# Tuning an antibody against a plasmid stabilization protein

The target is a plasmid stabilization protein from Actinomycetes. The site addressed here is a mostly helical surface that mixes charged, polar and hydrophobic side chains.

Target sequence: MSYSVLFRHNAERDAERAQDWYSLHAPEQVDRFTDDLAATITSIRQSPYAFRVLRRDARRAALRIFPYLVWYRIHDELQVIEVLAVVHQRQEHERLQSHLD

Starting antibody Fv: VH: EVQLQQSGAELVRPGASVKLSCTASGFTFTSKFMHWVKQRPEQGLEWIGRIYPRSGNTRYAPKFQDKATITADTSSNTAYLQLSSLTSEDTAVYYCTRQLSAWERTLDYWGQGTTLTVSS VL: DIQMTQTTSSLSASLGDRVTISCRASQDISKHLNWYQQKPDGTVKLLIYYATDLQSGVPSRFSGSGSGTDYSLTISNLEQEDIATYFCQQGLKRPLTFGGGTKVEIK

Folding the sequences together gives this model.
């Protein structure tokens, strides 16, 4: 039984904002961003404990190509991975304070 | 609630062009990929292409590259499919559909379909 | 292109039966596999995404399984409203591609 994935509303908007940016400024990259994010989510679903806890019970996975980080939390009893944020690595500290609380 | 309302049935002659529409409501239209899918009874479902409405950026399946043009009007929340140089092979039901997320190419909501009949 | 194959084009079953519909991809699609229901009136709904995840509002008698190239949709207790054609679709790579469909009918 694999884990299902639930995005917090703000994490969904994080991903949409990144998609908007690439669609407007580098449209040839938008599909590659989609693929990179999808592969990262798949990696988390397949091996949720592969990334160590970095703050409270939150874990972080980096996209392979694009400079973004996926923060998530495991709800093992429910078999759910809760995606808390999708943030650009240069903005990580500021954005995480509001998303992890 | 998410709704995709498609334009009505079309009866057209070979060689003409047609423009089908799909009006979206219940979500932020500019931030979701919109797709078009063709269905013929013997050929099943075929992906035509998709558009990102905010940028107008499109991608097409190779067989539709010279047949279809997908556009969007963000002021009316409407996606369009234009088909050119119509032949009997274009007789089909055409669906518009929405992509679920920025990271999954899953088509979570579908319009009711538009029947196009190309006859002489 | 990734080819999606549903070898069973139609099947007949009785109300209350457990029905399993198969789908095979021409290459590993890493569970990026979706299931759709098309009713006789043409209405299309998403049932399952990412091979196993149930879409909101879809009855729990529907379930998905599989990995790699082999996937299945199961209806645990067939109801009259489940009479439809079922399509699988891969979302790993463009172009998006669909299986040929499996029509479920009542015996």
């Amino acid at each position: 039984m694999s884990y299902s994935v639930l995005f917090r509303h703000n994490a969904e908007r994080d991903a949409e904002r990144a998609q908007d940016w690439y669609s407007l400024h580098a449209p040839e990259q938008v599909d590659r961003f989609t693929d990179d994010l999808a592969a990262t989510i798949t990696s988390i679903r397949q091996s949720p404990y592969a990334f160590r806890v970095l703050r409270r019970d939150a874990r972080r996975a980096a996209l392979r190509i694009f400079p973004y980080l996926v923060w998530y939390r495991i709800h093992d009893e429910l078999q759910v991975i809760e995606v808390l944020a999708v943030v650009h690595q240069r903005q990580e500290h500021e954005r995480l304070q509001s998303h992890l609380d | 609630e998410v709704q995709l309302q498609q334009s009505g049935a079309e009866l057209v002659r070979p060689g003409a062009s047609v423009k089908l529409s799909c009006t979206a409501s219940g979500f932020t239209f500019t931030s979701k990929f919109m797709h078009w899918v063709k269905q013929r009874p013997e050929q099943g479902l075929e992906w035509i292409g998709r558009i990102y409405p905010r940028s107008g950026n499109t991608r097409y399946a190779p067989k539709f590259q010279d047949k279809a043009t997908i556009t969007a009007d963000t002021s009316s929340n409407t996606a369009y499919l234009q088909l050119s140089s119509l032949t009997s092979e274009d007789t089909a039901v055409y669906y518009c559909t929405r992509q679920l997320s920025a990271w999954e190419r899953t088509l979570d909501y579908w319009g009711q379909g538009t029947t196009l009949t190309v006859s002489s | 292109d990734i080819q999606m194959t549903q070898t069973t084009s139609s099947l007949s079953a009785s109300l209350g039966d457990r029905v399993t519909i198969s789908c095979r991809a021409s290459q590993d699609i890493s569970k990026h596999l979706n299931w759709y229901q098309q009713k006789p009136d043409g209405t299309v709904k998403l049932l399952i995404y990412y091979a196993t995840d149930l879409q909101s509002g879809v009855p729990s008698r529907f379930s998905g399984s599989g990995s790699g190239t082999d996937y299945s949709l199961t209806i645990s207790n067939l109801e009259q409203e489940d009479i439809a054609t079922y399509f699988c679709q891969q979302g790993l790579k463009r172009p998006l591609t669909f299986g040929g469909g499996t029509k479920v009918e009542i015996k």

H: and L: mark the antibody's heavy and light chains, each numbered sequentially, and residues without a prefix belong to the target. Nothing here comes from a measurement; every structure and effect is predicted. Each mutant is built on and compared with the working design, the best so far, which changes only when a mutant improves on it.

## 1. H:R50L/L:D53E

H:R50 forms a salt bridge with D31, and L:D53 forms one with R45. In the model, does H:R50L/L:D53E tighten or loosen the complex?

It loosens the modelled complex. L:E53 keeps the bridge to R45 and adds a hydrogen bond to S4, but H:L50 has no lasting contact, and H:A102 loses A15 and T34. Removing a positive partner for D31 is a plausible cost.

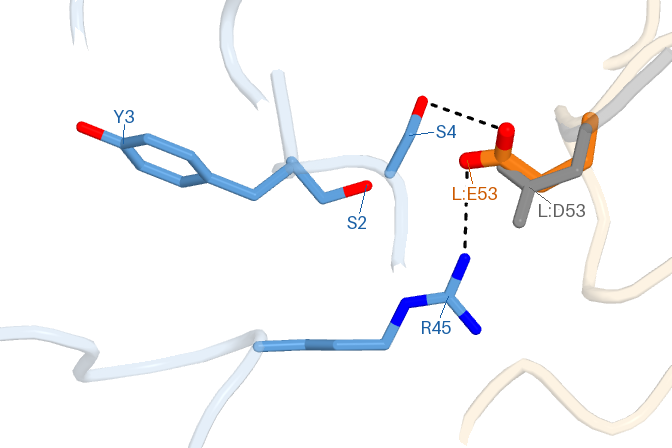
L:D53E near S4 and R45, with the old side chain gray, the new one orange and target residues blue. In every panel, a dashed line is a polar contact in that particular model; the description keeps to bonds found in a majority of the models.

## 2. H:N57Y/H:A102I

H:N57 rests on P27, while H:A102 touches A15 and Q19 and hydrogen-bonds to T34 through its backbone. Is H:N57Y/H:A102I likely to harm binding?

No, it is predicted to help, and it becomes the working design. H:Y57 covers P27, V30 and D31 and hydrogen-bonds to D31. H:I102 gives up the backbone bond but reaches L37, and neighboring H:W103 gains I41. Both larger side chains probably bury more hydrophobic surface, though their shares cannot be separated.

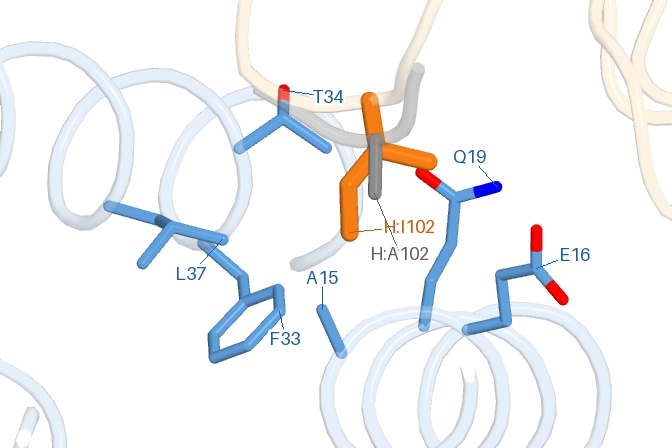
H:A102I among A15, Q19, T34 and L37.

## 3. H:S31H/L:S30M

H:S31 only grazes E16, and L:S30 grazes T42 and Q46. Is H:S31H/L:S30M predicted to be a stronger binder or a weaker one?

Neither; predicted binding is about equal. H:H31 lies against E16 and hydrogen-bonds to D20, while L:M30 remains marginal. The added contacts may be too exposed to repay the water they displace.

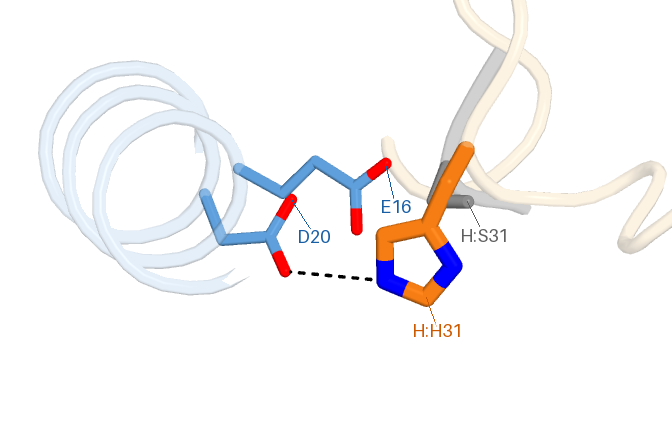
H:S31H beside E16 and D20.

## 4. H:Y52H/H:Y57F

H:Y52 lies across Q19, D20 and S23 and hydrogen-bonds to D20. H:Y57 spans P27, V30 and D31, bonding to D31. What happens to predicted binding with H:Y52H/H:Y57F?

A steep decline. H:H52 retains only S23, now with a hydrogen bond, and H:F57 only P27. These CDR-H2 tyrosines seem to suit the site by pairing a broad ring with a hydroxyl that reaches an aspartate.

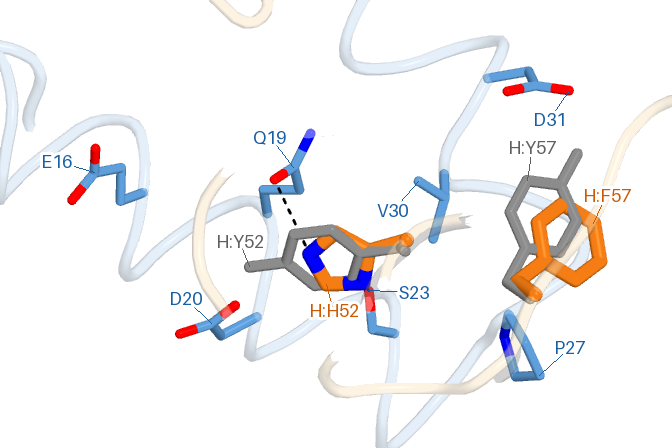
H:Y52H/H:Y57F facing Q19, D20, S23, P27, V30 and D31.

## 5. H:F33L/H:I102K

H:F33 sits against Q19, and H:I102 against A15, Q19 and L37. Is the antibody expected to bind better with H:F33L/H:I102K?

No, worse in the model. H:L33 loses the target, H:K102 keeps only Q19, and both CDR-H2 tyrosines lose their bonds to the aspartates. Leucine may lack the ring's reach, and a charged lysine is probably a poor match for A15 and L37.

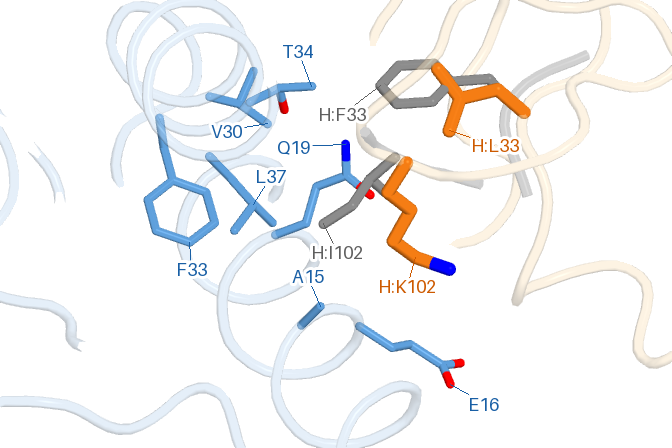
H:F33L/H:I102K near A15, Q19 and L37.

## 6. L:Y50W/L:T52A

L:Y50 lies against R45, and L:T52 just brushes S2. Does L:Y50W/L:T52A tighten or loosen the computed complex?

Neither; its predicted strength is essentially unchanged. L:W50 also lies against R45, and L:A52 makes no lasting contact. Either aromatic ring can apparently accommodate the arginine, and the touch on S2 seems dispensable.

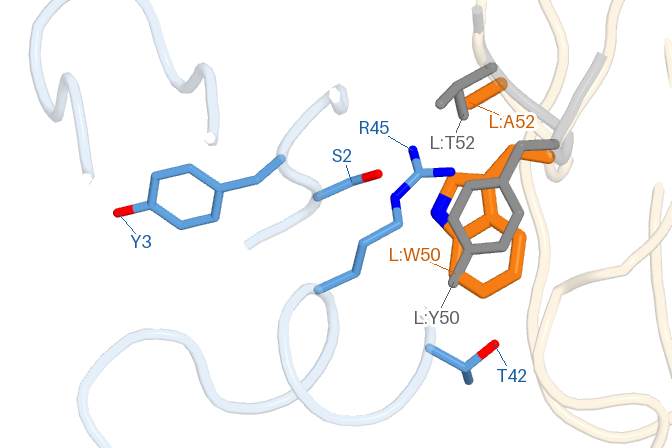
L:Y50W/L:T52A near S2 and R45.

## 7. H:K32R/H:I102G

In the working design H:K32 forms a salt bridge with E12, and H:I102 contacts A15, Q19 and L37. Is H:K32R/H:I102G likely to harm binding?

Yes, it is predicted to be harmful. H:R32 bridges to E16 instead, while H:G102 hardly meets Q19 and T34, and H:F33 loses Q19. Since one salt bridge replaces another, the likelier cost is the space and flexibility that glycine leaves in CDR-H3.

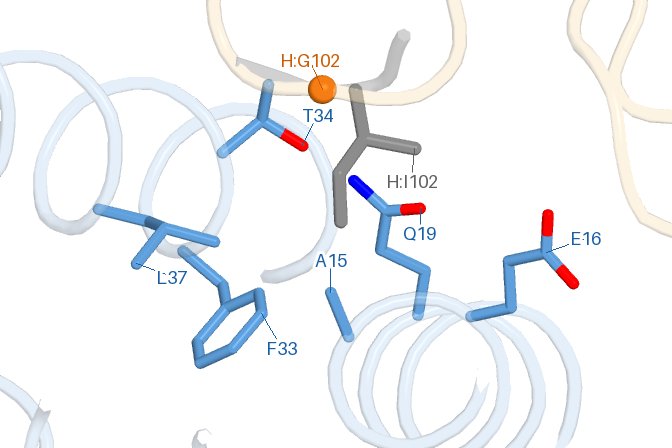
H:I102G near A15, Q19, T34 and L37.

## 8. H:F33Y/L:S30N

H:F33 rests on Q19, and L:S30 makes only glancing contact with T42 and Q46. Is H:F33Y/L:S30N a stronger or a weaker binder in the model?

A stronger one by prediction, and it becomes the working design. H:Y33 keeps the packing and adds a hydrogen bond to Q19. L:N30 hydrogen-bonds to Q46, as L:Y50 now does too. Glutamine amides both donate and accept hydrogen bonds, so supplying partners for them plausibly explains the joint gain.

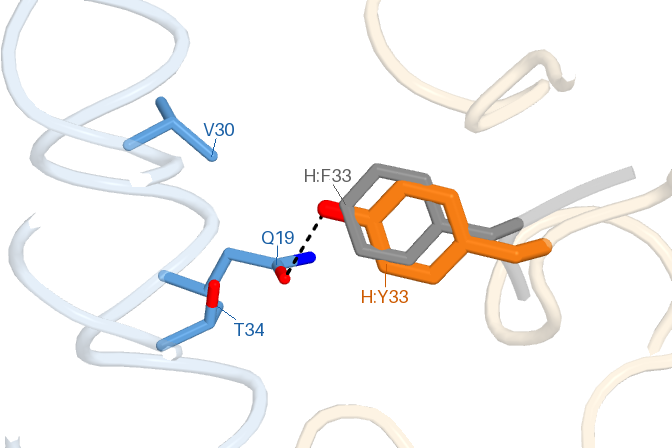
H:F33Y beside Q19, V30 and T34.

## 9. H:S31L/H:Y52L

H:S31 skims E16, while H:Y52 now touches Q19 and hydrogen-bonds to both Q19 and D20. What is the predicted effect of H:S31L/H:Y52L on binding?

Decline. H:L31 settles against E16, and H:L52 still touches Q19 but cannot form the hydrogen bonds. As in mutant 4, losing tyrosine's link to D20 accompanies a setback.

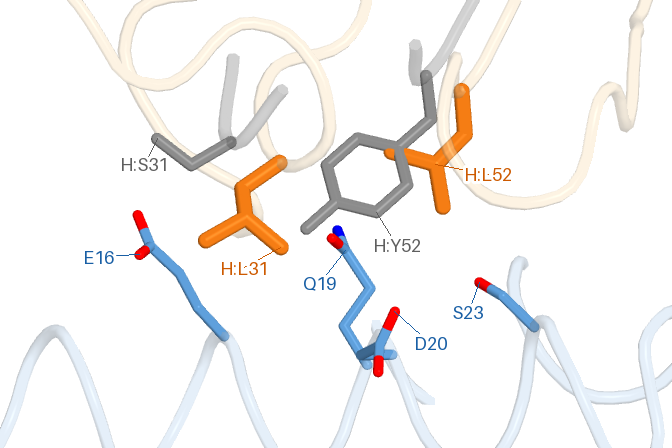
H:S31L/H:Y52L near E16, Q19, D20 and S23.

## 10. H:W103I/L:N30A

H:W103 contacts F7, E12, A15, L37, A38 and I41, a largely hydrophobic patch, and L:N30 hydrogen-bonds to Q46. Does the model bind the target better with H:W103I/L:N30A?

No, predicted binding is worse. H:I103 holds the rest of the patch but misses E12 and A15. L:A30 only brushes T42, and L:Y50 also loses its bond to Q46. Either the smaller hydrophobic side chain or the unpartnered glutamine could be responsible.

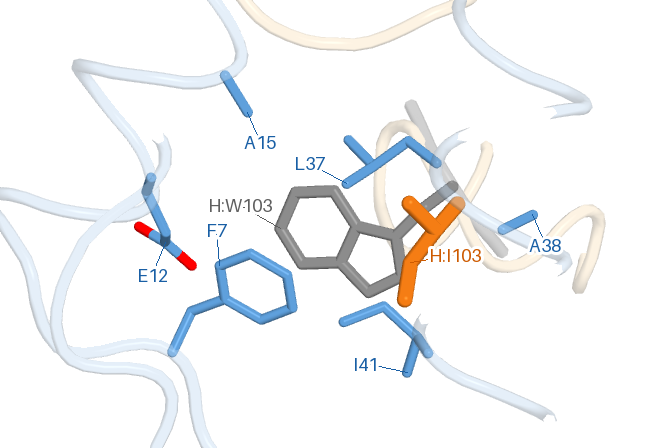
H:W103I among F7, E12, A15, L37, A38 and I41.

## 11. H:W103F/L:N30M

Again H:W103 spans the patch around F7 and L37, and L:N30 bonds to Q46. Does H:W103F/L:N30M tighten or loosen the modelled complex?

It is predicted to loosen it. H:F103 misses E12 and A15 just as isoleucine does, suggesting that tryptophan's size matters beyond its aromaticity. L:M30 rests on T42, but neither it nor L:Y50 hydrogen-bonds to Q46, so the cause is again ambiguous.

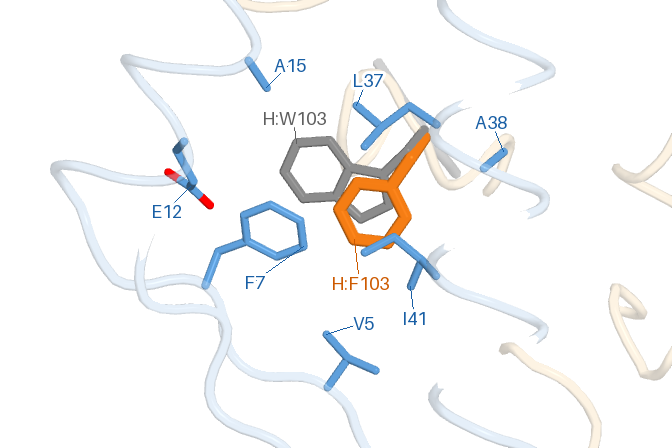
H:W103F among F7, E12, A15, L37, A38 and I41.

## 12. H:S31L/L:H32L

H:S31 has a faint contact with E16, while L:H32 sits against T42 and hydrogen-bonds to it. Is H:S31L/L:H32L likely to harm binding?

Yes, the prediction is weaker binding. H:L31 only skims E16, and L:L32 only skims T42. Losing histidine's bond to the threonine is the evident change, although H:S31L also appears in the weaker mutant 9 and may contribute.

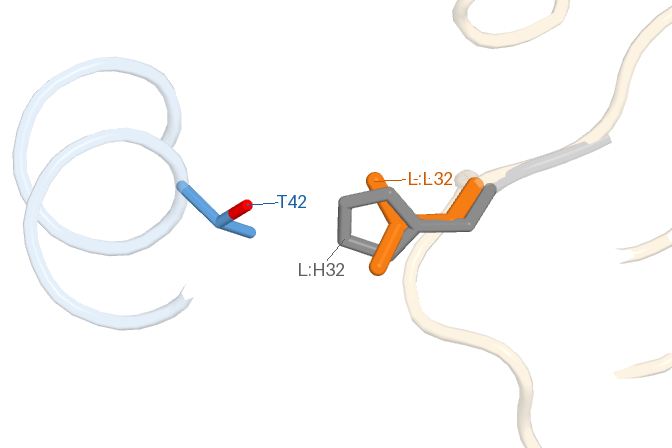
L:H32L beside T42.

## 13. H:I102S/L:D53Y

H:I102 lies against A15, Q19 and L37, and L:D53 pairs with R45. Is H:I102S/L:D53Y expected to be a stronger binder or a weaker one?

A far weaker one in the model. H:S102 hydrogen-bonds to Q19 but abandons the hydrophobic contacts. L:Y53 trades the salt bridge for bonds to the backbone of S2, Y3 and S4, and H:E104 picks up R45. Meanwhile H:Y33, H:Y57 and L:Y50 lose hydrogen bonds, so the new polar contacts apparently cannot make up for a poorer overall fit.

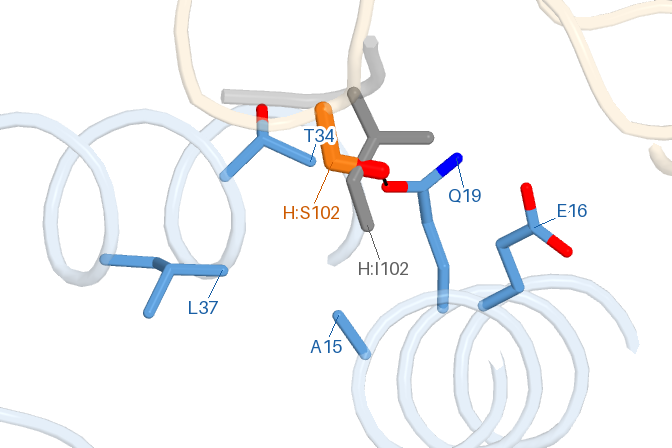
H:I102S near A15, Q19, T34 and L37.

## 14. H:S31T/L:R94W

H:S31 grazes E16, and L:R94 forms salt bridges with D31 and D35. What does H:S31T/L:R94W do to predicted binding?

Essentially nothing. H:T31 rests on E16, while L:W94 scarcely reaches either aspartate. The lost bridges may be redundant, because H:R50 and H:R59 also serve D31 and H:R105 serves D35.

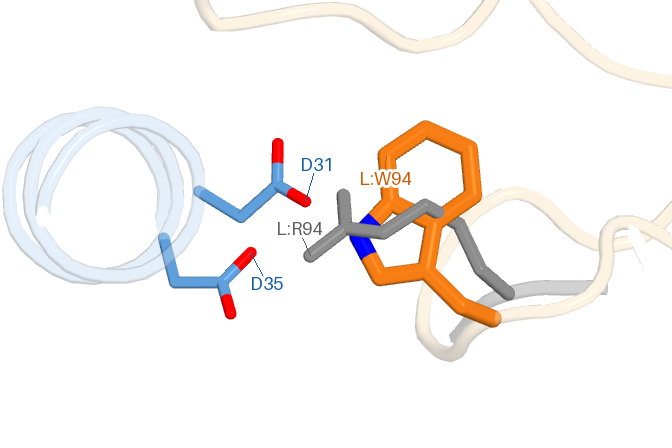
L:R94W near D31 and D35.

## 15. H:R54N/L:Y50D

H:R54 lies against D20 and forms a salt bridge with it. L:Y50 lies against R45 and hydrogen-bonds to Q46. Is binding predicted to be better with H:R54N/L:Y50D?

No, worse in the model. H:N54 keeps just a hydrogen bond to D20, and L:D50 bridges to R45 but drops Q46. The new charge pair probably does not repay the lost ring and arginine.

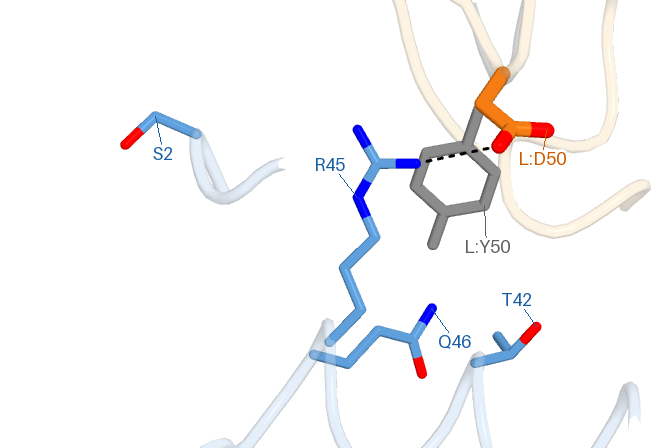
L:Y50D near T42, R45 and Q46.

## 16. H:R105K/H:T106V

H:R105 forms a salt bridge with D35, and H:T106 has no lasting target contact. Does H:R105K/H:T106V tighten or loosen the computed complex?

It tightens the predicted complex and becomes the working design. H:K105 keeps the bridge, H:V106 stays off the target, and H:I102 exchanges L37 for E16. These contacts do not explain the gain; a subtle reshaping of CDR-H3 is one possibility.

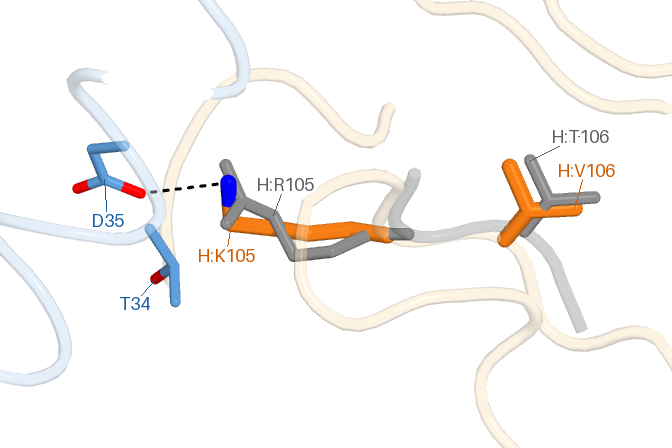
H:R105K/H:T106V near T34 and D35.

## 17. H:I102P/L:N30S

H:I102 now touches A15, E16, Q19 and T34, and L:N30 hydrogen-bonds to Q46. Is H:I102P/L:N30S likely to harm binding?

Yes, the predicted loss is large. H:P102 keeps only Q19, and L:S30 merely brushes T42 and Q46. L:Y50 loses its bond to Q46, and L:H32 its packing on T42. Proline covers less surface and may distort the loop, while serine seems too short to hold Q46.

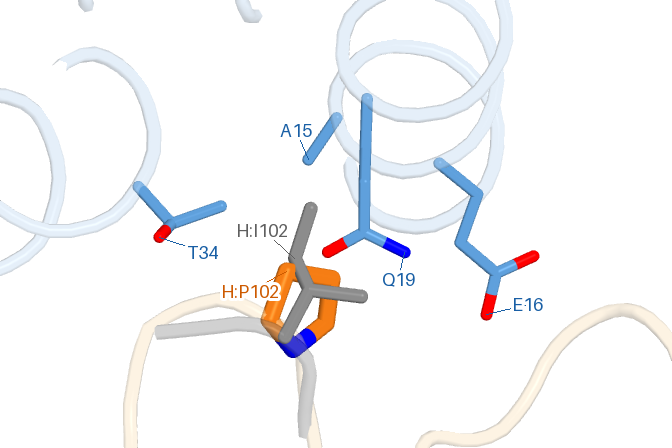
H:I102P near A15, E16, Q19 and T34.

## The resulting design

Mutant 16 is the best overall, with far better predicted binding than the start and a confidently modelled interface. It carries H:F33Y/H:N57Y/H:A102I/H:R105K/H:T106V/L:S30N.

Final sequence: VH: EVQLQQSGAELVRPGASVKLSCTASGFTFTSKYMHWVKQRPEQGLEWIGRIYPRSGYTRYAPKFQDKATITADTSSNTAYLQLSSLTSEDTAVYYCTRQLSIWEKVLDYWGQGTTLTVSS VL: DIQMTQTTSSLSASLGDRVTISCRASQDINKHLNWYQQKPDGTVKLLIYYATDLQSGVPSRFSGSGSGTDYSLTISNLEQEDIATYFCQQGLKRPLTFGGGTKVEIK

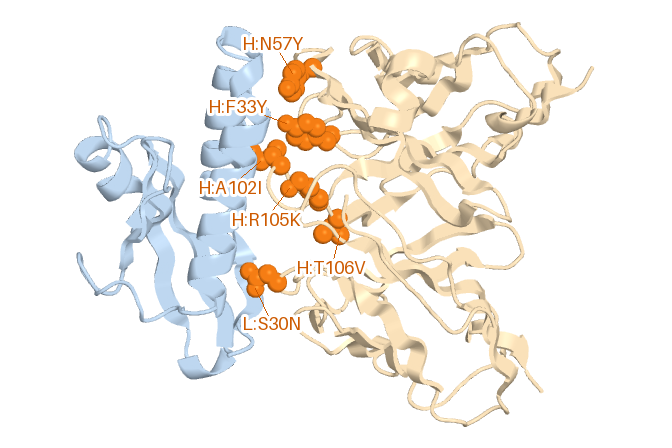
The whole final complex, with the target pale blue, the antibody pale orange and the side chains that differ from the start as orange spheres.

## What this target wants

Because the mutations come in pairs, preferences at single positions are inferences. The predictions favor large hydrophobic side chains in CDR-H3: tryptophan at H:103 against F7, A15, L37 and A38, and isoleucine at H:102 against A15 and Q19. They favor tyrosines at H:33 and H:52 to hydrogen-bond around Q19 and D20, and another at H:57 to cover P27 and V30. On the light chain, they favor asparagine at L:30 for Q46, histidine at L:32 for T42, and an aromatic ring at L:50 against R45.

Around these contacts, the models favor complementary charges: arginines at H:50 and H:54 for D31 and D20, lysine at H:105 for D35, and aspartate at L:53 for R45. Positions H:31, L:52 and L:94 appear more forgiving.

The predictions argue against glycine, serine, proline or lysine at H:102, a smaller side chain at H:103, and replacing the hydrogen-bonding residues with purely hydrophobic ones. A new polar contact is unlikely to help if it costs established packing.